Scientist: The surface the binder covers is mostly helical, with hydrophobic side chains among charged ones. It belongs to a methylmalonyl-CoA mutase domain-containing protein, possibly just one domain of it.

The target sequence is: MKTVAARGEGIDEVVEALEKHRAWMEEHGVLTERRLARASQEIETIAVTALRRRIGDLHGDRRLSALAERIVAGELDPYRAADSLVEGVTEG

The starting design, an 87-residue minibinder, is: DKAKKIVDKIMKRIQKAFGKEMKKIMKEMKKIKKKMKKAKKAKKKKKKAKKLAKLKKKMAENAIIINLLPKILNKVMRKLKKKMKKS

This is the structural model for those sequences.
Amino acid sequence: MKTVAARGEGIDEVVEALEKHRAWMEEHGVLTERRLARASQEIETIAVTALRRRIGDLHGDRRLSALAERIVAGELDPYRAADSLVEGVTEG
Amino acid sequence: DKAKKIVDKIMKRIQKAFGKEMKKIMKEMKKIKKKMKKAKKAKKKKKKAKKLAKLKKKMAENAIIINLLPKILNKVMRKLKKKMKKS
């Protein structure tokens, strides 16, 4: 759990940021088409940034590095390697 | 419905960005392989082989991440759908 900040917070952080933005729009009671389009772009930026941070946090991760070495050696494929990581990355 | 379109657009942007990065890595690997064939000194050849191995590992890491992205996005989508249906 202590290193979970890099593993799990990325998904929850993305969801929280998106919900906070949606809630703000509902709280103010104004959703014009122009504001909706801008809000959508902001949601995209937040989600992309959060996902890039989570992926960047995996950079240097010993599990990612070890799985990559197995793929290079022909012992594993990326899809199965991703399955091994998905629970640790999304659960936190 | 609009939330789904936004998430799909984000996924396509991310996949495109990683695809471009992997193409750049593949180009660099081809250049290094070409230079290795031209290298006449064992020391230079060994240095280029180390660089190639590092790029191979980087490609494998990116491939894992690319396969991980849809799995993460699916979980984000499920959480967003639950919150949107409550409103």

Colleague: All the structures and binding outcomes we discuss are computed, not measured. Each mutant is compared with the baseline, the best design so far.

Scientist: What does E61D do, in the binder's second helix?

Colleague: It gives a poorer predicted binder and is dropped. Aspartate keeps the charge on a shorter side chain, but neither design can be placed reliably on the target, so contacts offer no explanation.

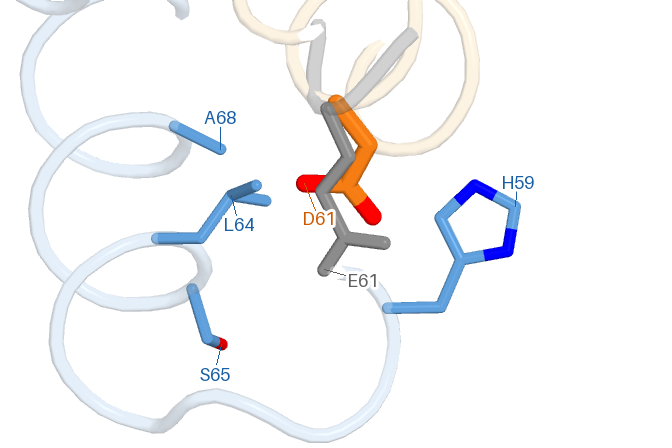
E61D, with the old side chain gray, the new one orange, and target H59, L64, S65 and A68 blue. Each close-up shows one of several predicted models, with close polar atoms joined by dashes; the text goes by what most predictions agree on, which may be fewer bonds.

Scientist: And K83N, near the end of that helix?

Colleague: That swap is predicted to be neutral. The asparagine only grazes target E19, probably too little to matter. The starting design remains the baseline.

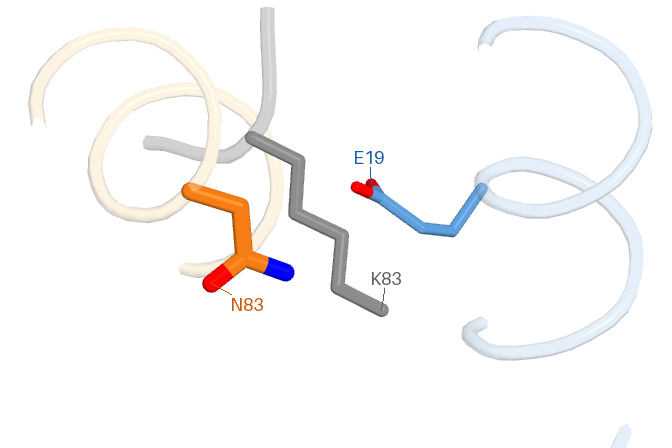
K83N beside target E19.

Scientist: What about K9A/I64W, one swap in each helix?

Colleague: This mutant is less likely to bind, by the model, and is set aside. It removes a charge and adds a bulky ring, but there is still no dependable pose, and neither swap can be blamed individually.

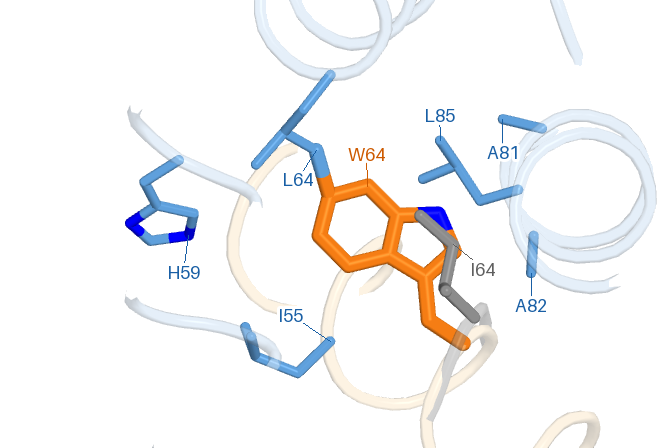
I64W with target I55, H59, L64, A82 and L85, the old binder overlaid on the new pose.

Scientist: How does V76F fare, in the second helix?

Colleague: It is expected to bind about as well as the baseline. The phenylalanine rests against target V14 and V15, but that hydrophobic contact brings no clear advantage, so valine stays.

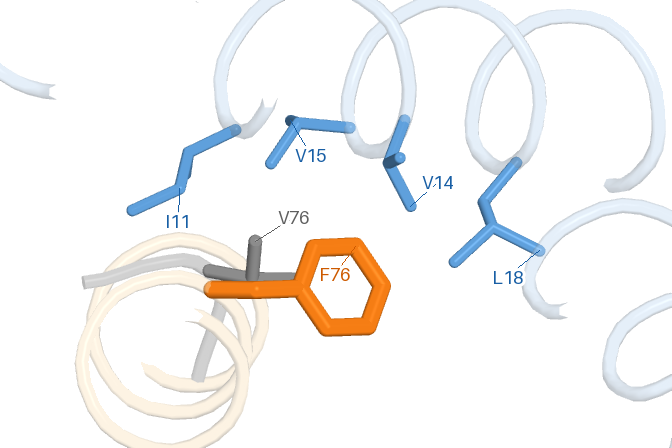
V76F with target I11, V14, V15 and L18.

Scientist: And N67I, in the same helix?

Colleague: It is a better predicted binder and becomes the baseline. Where the placement was uncertain, the isoleucine now sits against target P78, Y79 and A82. Their rings and methyl group form a largely nonpolar patch, which plausibly suits isoleucine better than a polar amide.

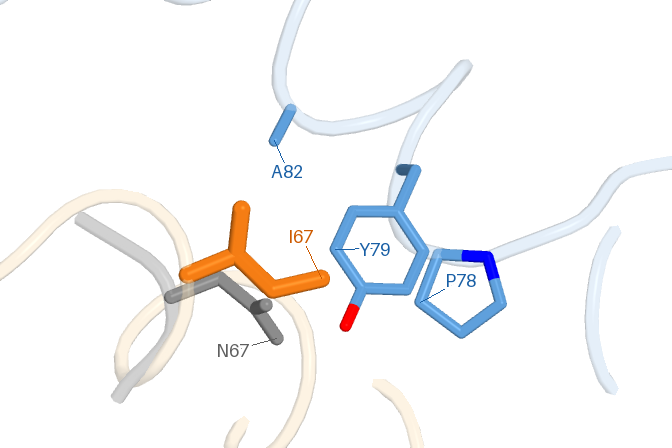
N67I with target P78, Y79 and A82.

Scientist: What happens with L69R, two residues along?

Colleague: The mutant is expected to be a much weaker binder, so leucine stays. Binder L69 lies against target L51 and I55, and with arginine the model no longer finds a reliable pose. Burying a charge against those hydrophobic residues is probably costly.

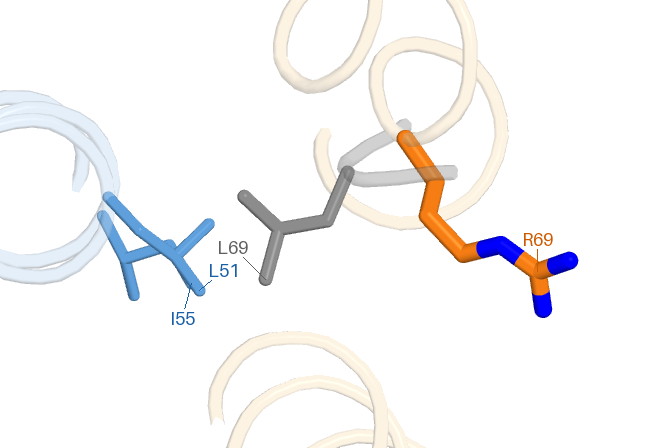
L69R with target L51 and I55.

Scientist: Back at position 67, what about I67A?

Colleague: It is predicted to be deleterious and is not kept. Alanine retains target Y79 but loses P78 and A82, suggesting that the patch needs size as well as nonpolar character. Elsewhere, binder I64 trades target A82 for A68, while binder K9 and I72 lose their packing with target E44 and V89, respectively.

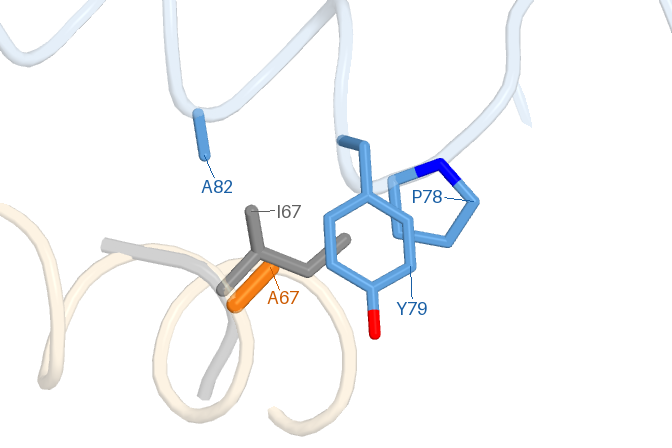
I67A with target P78, Y79 and A82.

Scientist: What does K2Y/A53H do, with a swap in each helix?

Colleague: This mutant is more likely to bind, by the model, and both swaps enter the baseline. Neither old residue touched the target consistently. Now binder Y2 lies against target L36, S40 and I43 and hydrogen-bonds to the S40 backbone. Binder H53 hydrogen-bonds to target E69 and touches V72. Each ring offers both packing surface and a polar group, but this comparison cannot divide the credit.

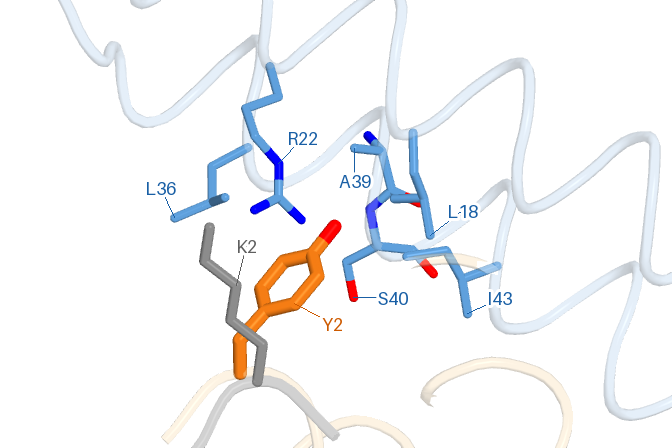
K2Y with target L36, A39, S40 and I43.

Scientist: And L73W, in the second helix?

Colleague: That makes a poorer predicted binder, and leucine is retained. Both side chains touch target L51, but in the mutant, binder I65 loses contact with target I55. The larger ring may disturb nearby packing without finding a new partner.

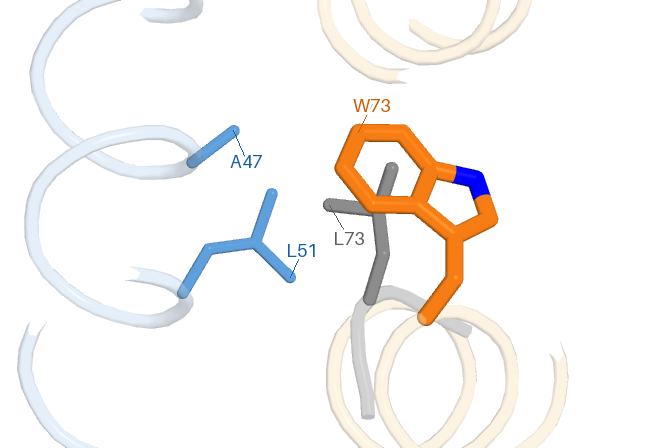
L73W with target A47 and L51.

Scientist: How about K56L, earlier in that helix?

Colleague: It is predicted to be strongly deleterious and is discarded. Lysine touches target V72, whereas leucine reaches A68, I71 and V72, but with the binder in a different pose. Those local contacts look reasonable and do not explain the loss. Extra hydrophobic contact at one position need not improve the whole interface.

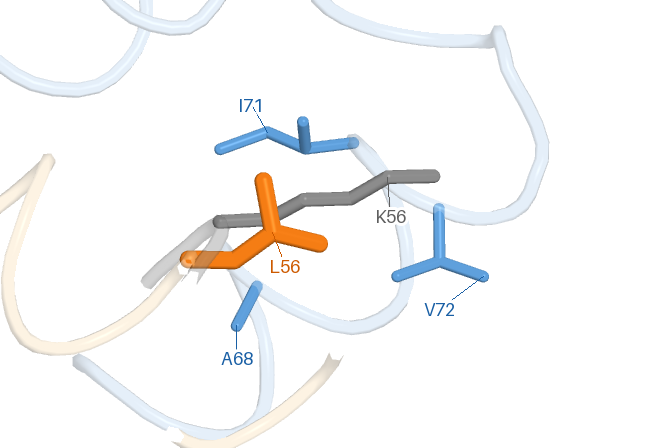
K56L with target A68, I71 and V72, the old binder overlaid on the new pose.

Scientist: What if Y2K restores the first helix's lysine, with H53 still present?

Colleague: The result is expected to be a weaker binder, so tyrosine stays. Lysine finds no lasting partner, giving up the packing with target L36, S40 and I43 and the backbone hydrogen bond. This isolates a contribution from binder Y2, though it leaves open whether H53 helps.

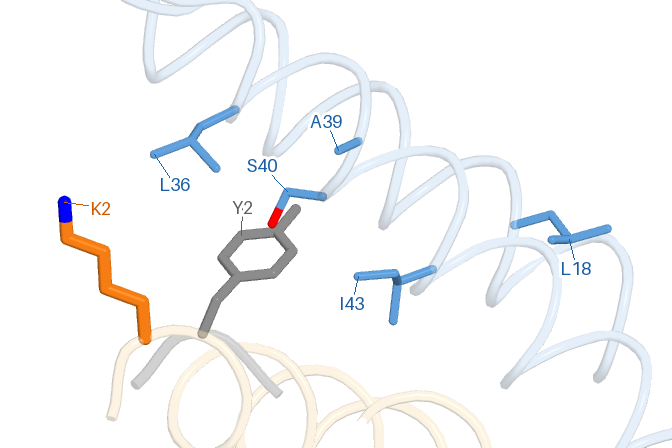
Y2K with target L36, A39, S40 and I43.

Scientist: What about I67L/I72Y, both in the second helix?

Colleague: That mutant is far less likely to bind, by the model, and neither swap is kept. The pose changes, and position 67 leaves target P78, Y79 and A82 for L85. Binder I72 touched target L51, R54 and V89. The tyrosine keeps L51, meets I11, V14, A47 and A50, and hydrogen-bonds to the G10 backbone. The new shapes may fit the original site poorly, but either swap could be responsible.

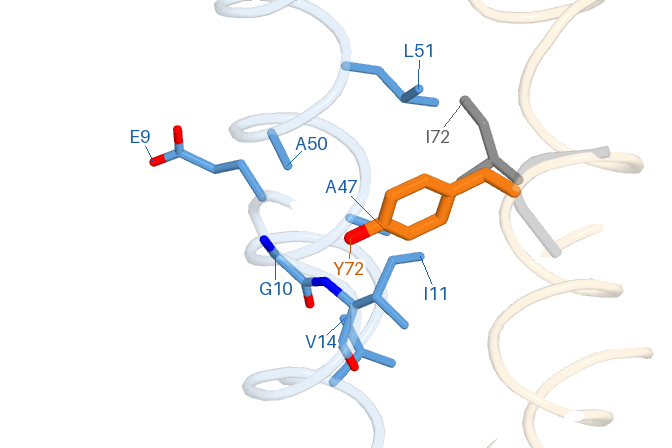
I72Y with target G10, I11, V14, A47, A50 and L51, the old binder overlaid on the new pose.

Scientist: And A60V, also in the second helix?

Colleague: It is a much poorer predicted binder, so alanine remains. Alanine nestles against target A68 and I71, while valine meets L64 in a shifted pose, suggesting too little room for branching. The first helix is affected too. Binder Y2 gains target H21, R22 and M25, but binder I6 and K9 lose target E44, including the K9 salt bridge.

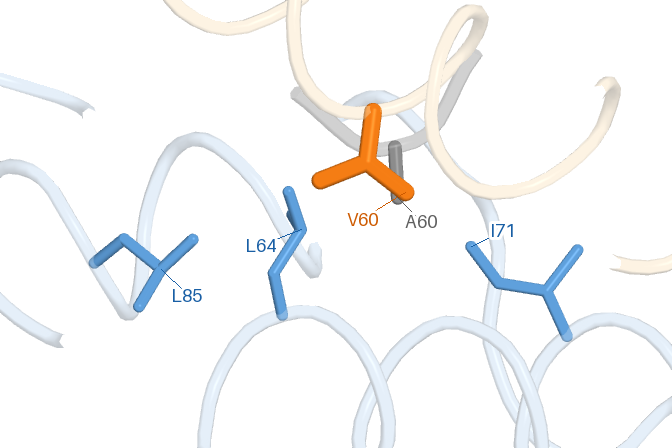
A60V with target L64, I71 and L85, the old binder overlaid on the new pose.

Scientist: What does K75N do, further along the second helix?

Colleague: It is predicted to be beneficial and joins the baseline. Lysine lay along target T90, E91 and G92, hydrogen-bonding to the backbones of the first two. Asparagine keeps the T90 packing and backbone bond and adds a hydrogen bond to target R54, although binder K79 loses its bond to the target's G92 backbone. A neutral amide may suit the neighborhood of that arginine better than another positive charge.

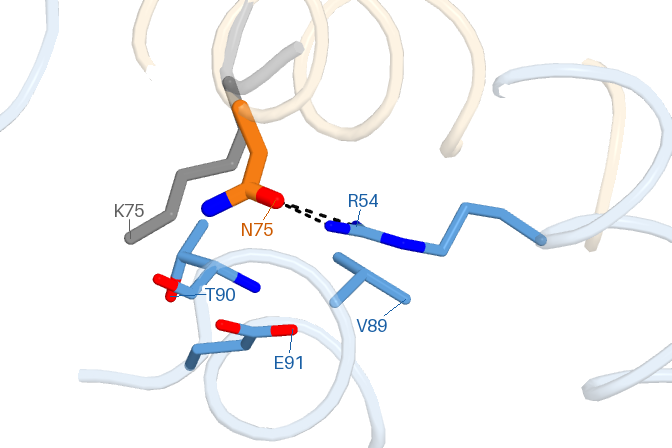
K75N with target R54, V89, T90 and E91, the old binder overlaid on the new pose.

Scientist: How does I10S fare, in the first helix?

Colleague: It is expected to be a far weaker binder and is dropped. Isoleucine covers target E44 and V48. Serine instead touches S40 and I43 and hydrogen-bonds to the S40 backbone as the pose shifts. Binder Y2 gains target M25 and L31, and binder K9 moves from target E44 to S40, while binder I6 and I14 lose target E44 and L51, respectively. The new contacts apparently cannot replace the hydrophobic packing that positions this helix.

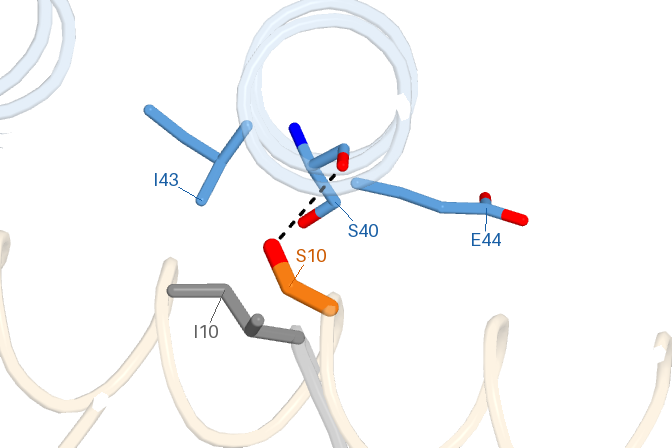
I10S with target S40, I43 and E44, the old binder overlaid on the new pose.

Scientist: And I72M, in the second helix?

Colleague: The model makes this mutant much less likely to bind, so isoleucine stays. In a different pose, methionine keeps target L51 but exchanges R54 and V89 for G10, I11 and A47. Both residues are hydrophobic, so isoleucine's compact, branched shape probably matters. The earlier tyrosine also ended up near target G10 and I11.

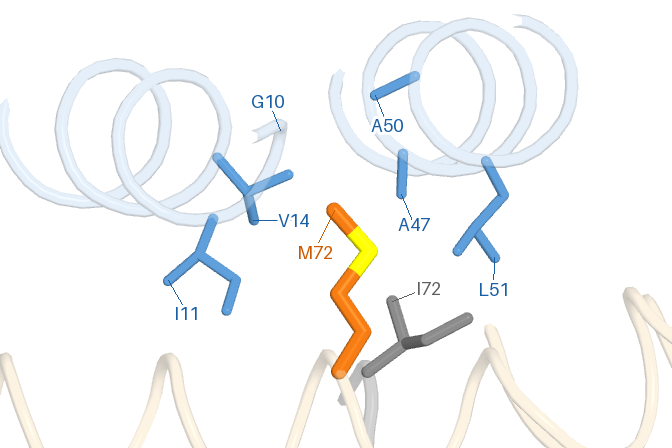
I72M with target G10, I11, A47 and L51, the old binder overlaid on the new pose.

Scientist: Which design comes out best overall?

Colleague: The one carrying K2Y/A53H/N67I/K75N. It is a far better predicted binder than the start, and its interface is modelled with confidence.

Its sequence is: DYAKKIVDKIMKRIQKAFGKEMKKIMKEMKKIKKKMKKAKKAKKKKKKAKKLHKLKKKMAENAIIIILLPKILNNVMRKLKKKMKKS

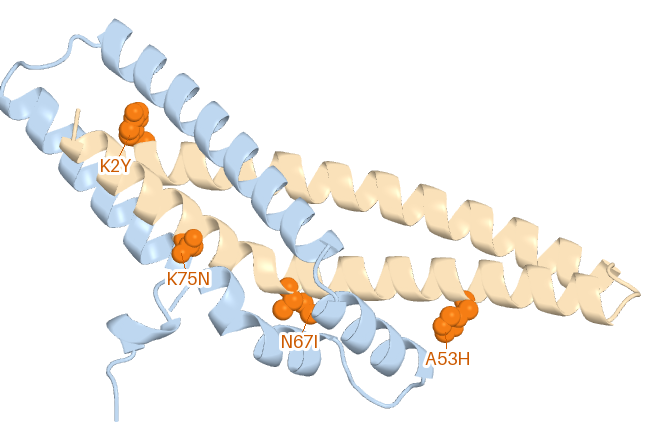
The final complex, with the target pale blue, the binder pale orange, and side chains that differ from the start as orange spheres.

Scientist: So what does this target want from a binder?

Colleague: The predictions favor a closely fitted hydrophobic face on the second helix. That means isoleucine at 67 for target P78, Y79 and A82, leucine at 69 for target L51 and I55, isoleucine at 72 between target L51 and V89, and a small alanine at 60 against target A68 and I71. On the first helix, they favor tyrosine at 2 near target S40 and isoleucine at 10 against target E44 and V48.

Among the polar contacts, they favor asparagine at 75, bonding to target R54 and T90. The final model also pairs binder R13 with target E44, and binder H53 and K57 with target E69, though no comparison isolates their value.

They argue against a charge at 69, extra bulk at 60 or 73, alanine at 67, serine at 10, leucine at 56 and methionine at 72. Every large predicted loss comes with a moved or unreliable pose, so a new contact is best judged by whether the rest of the interface stays in place.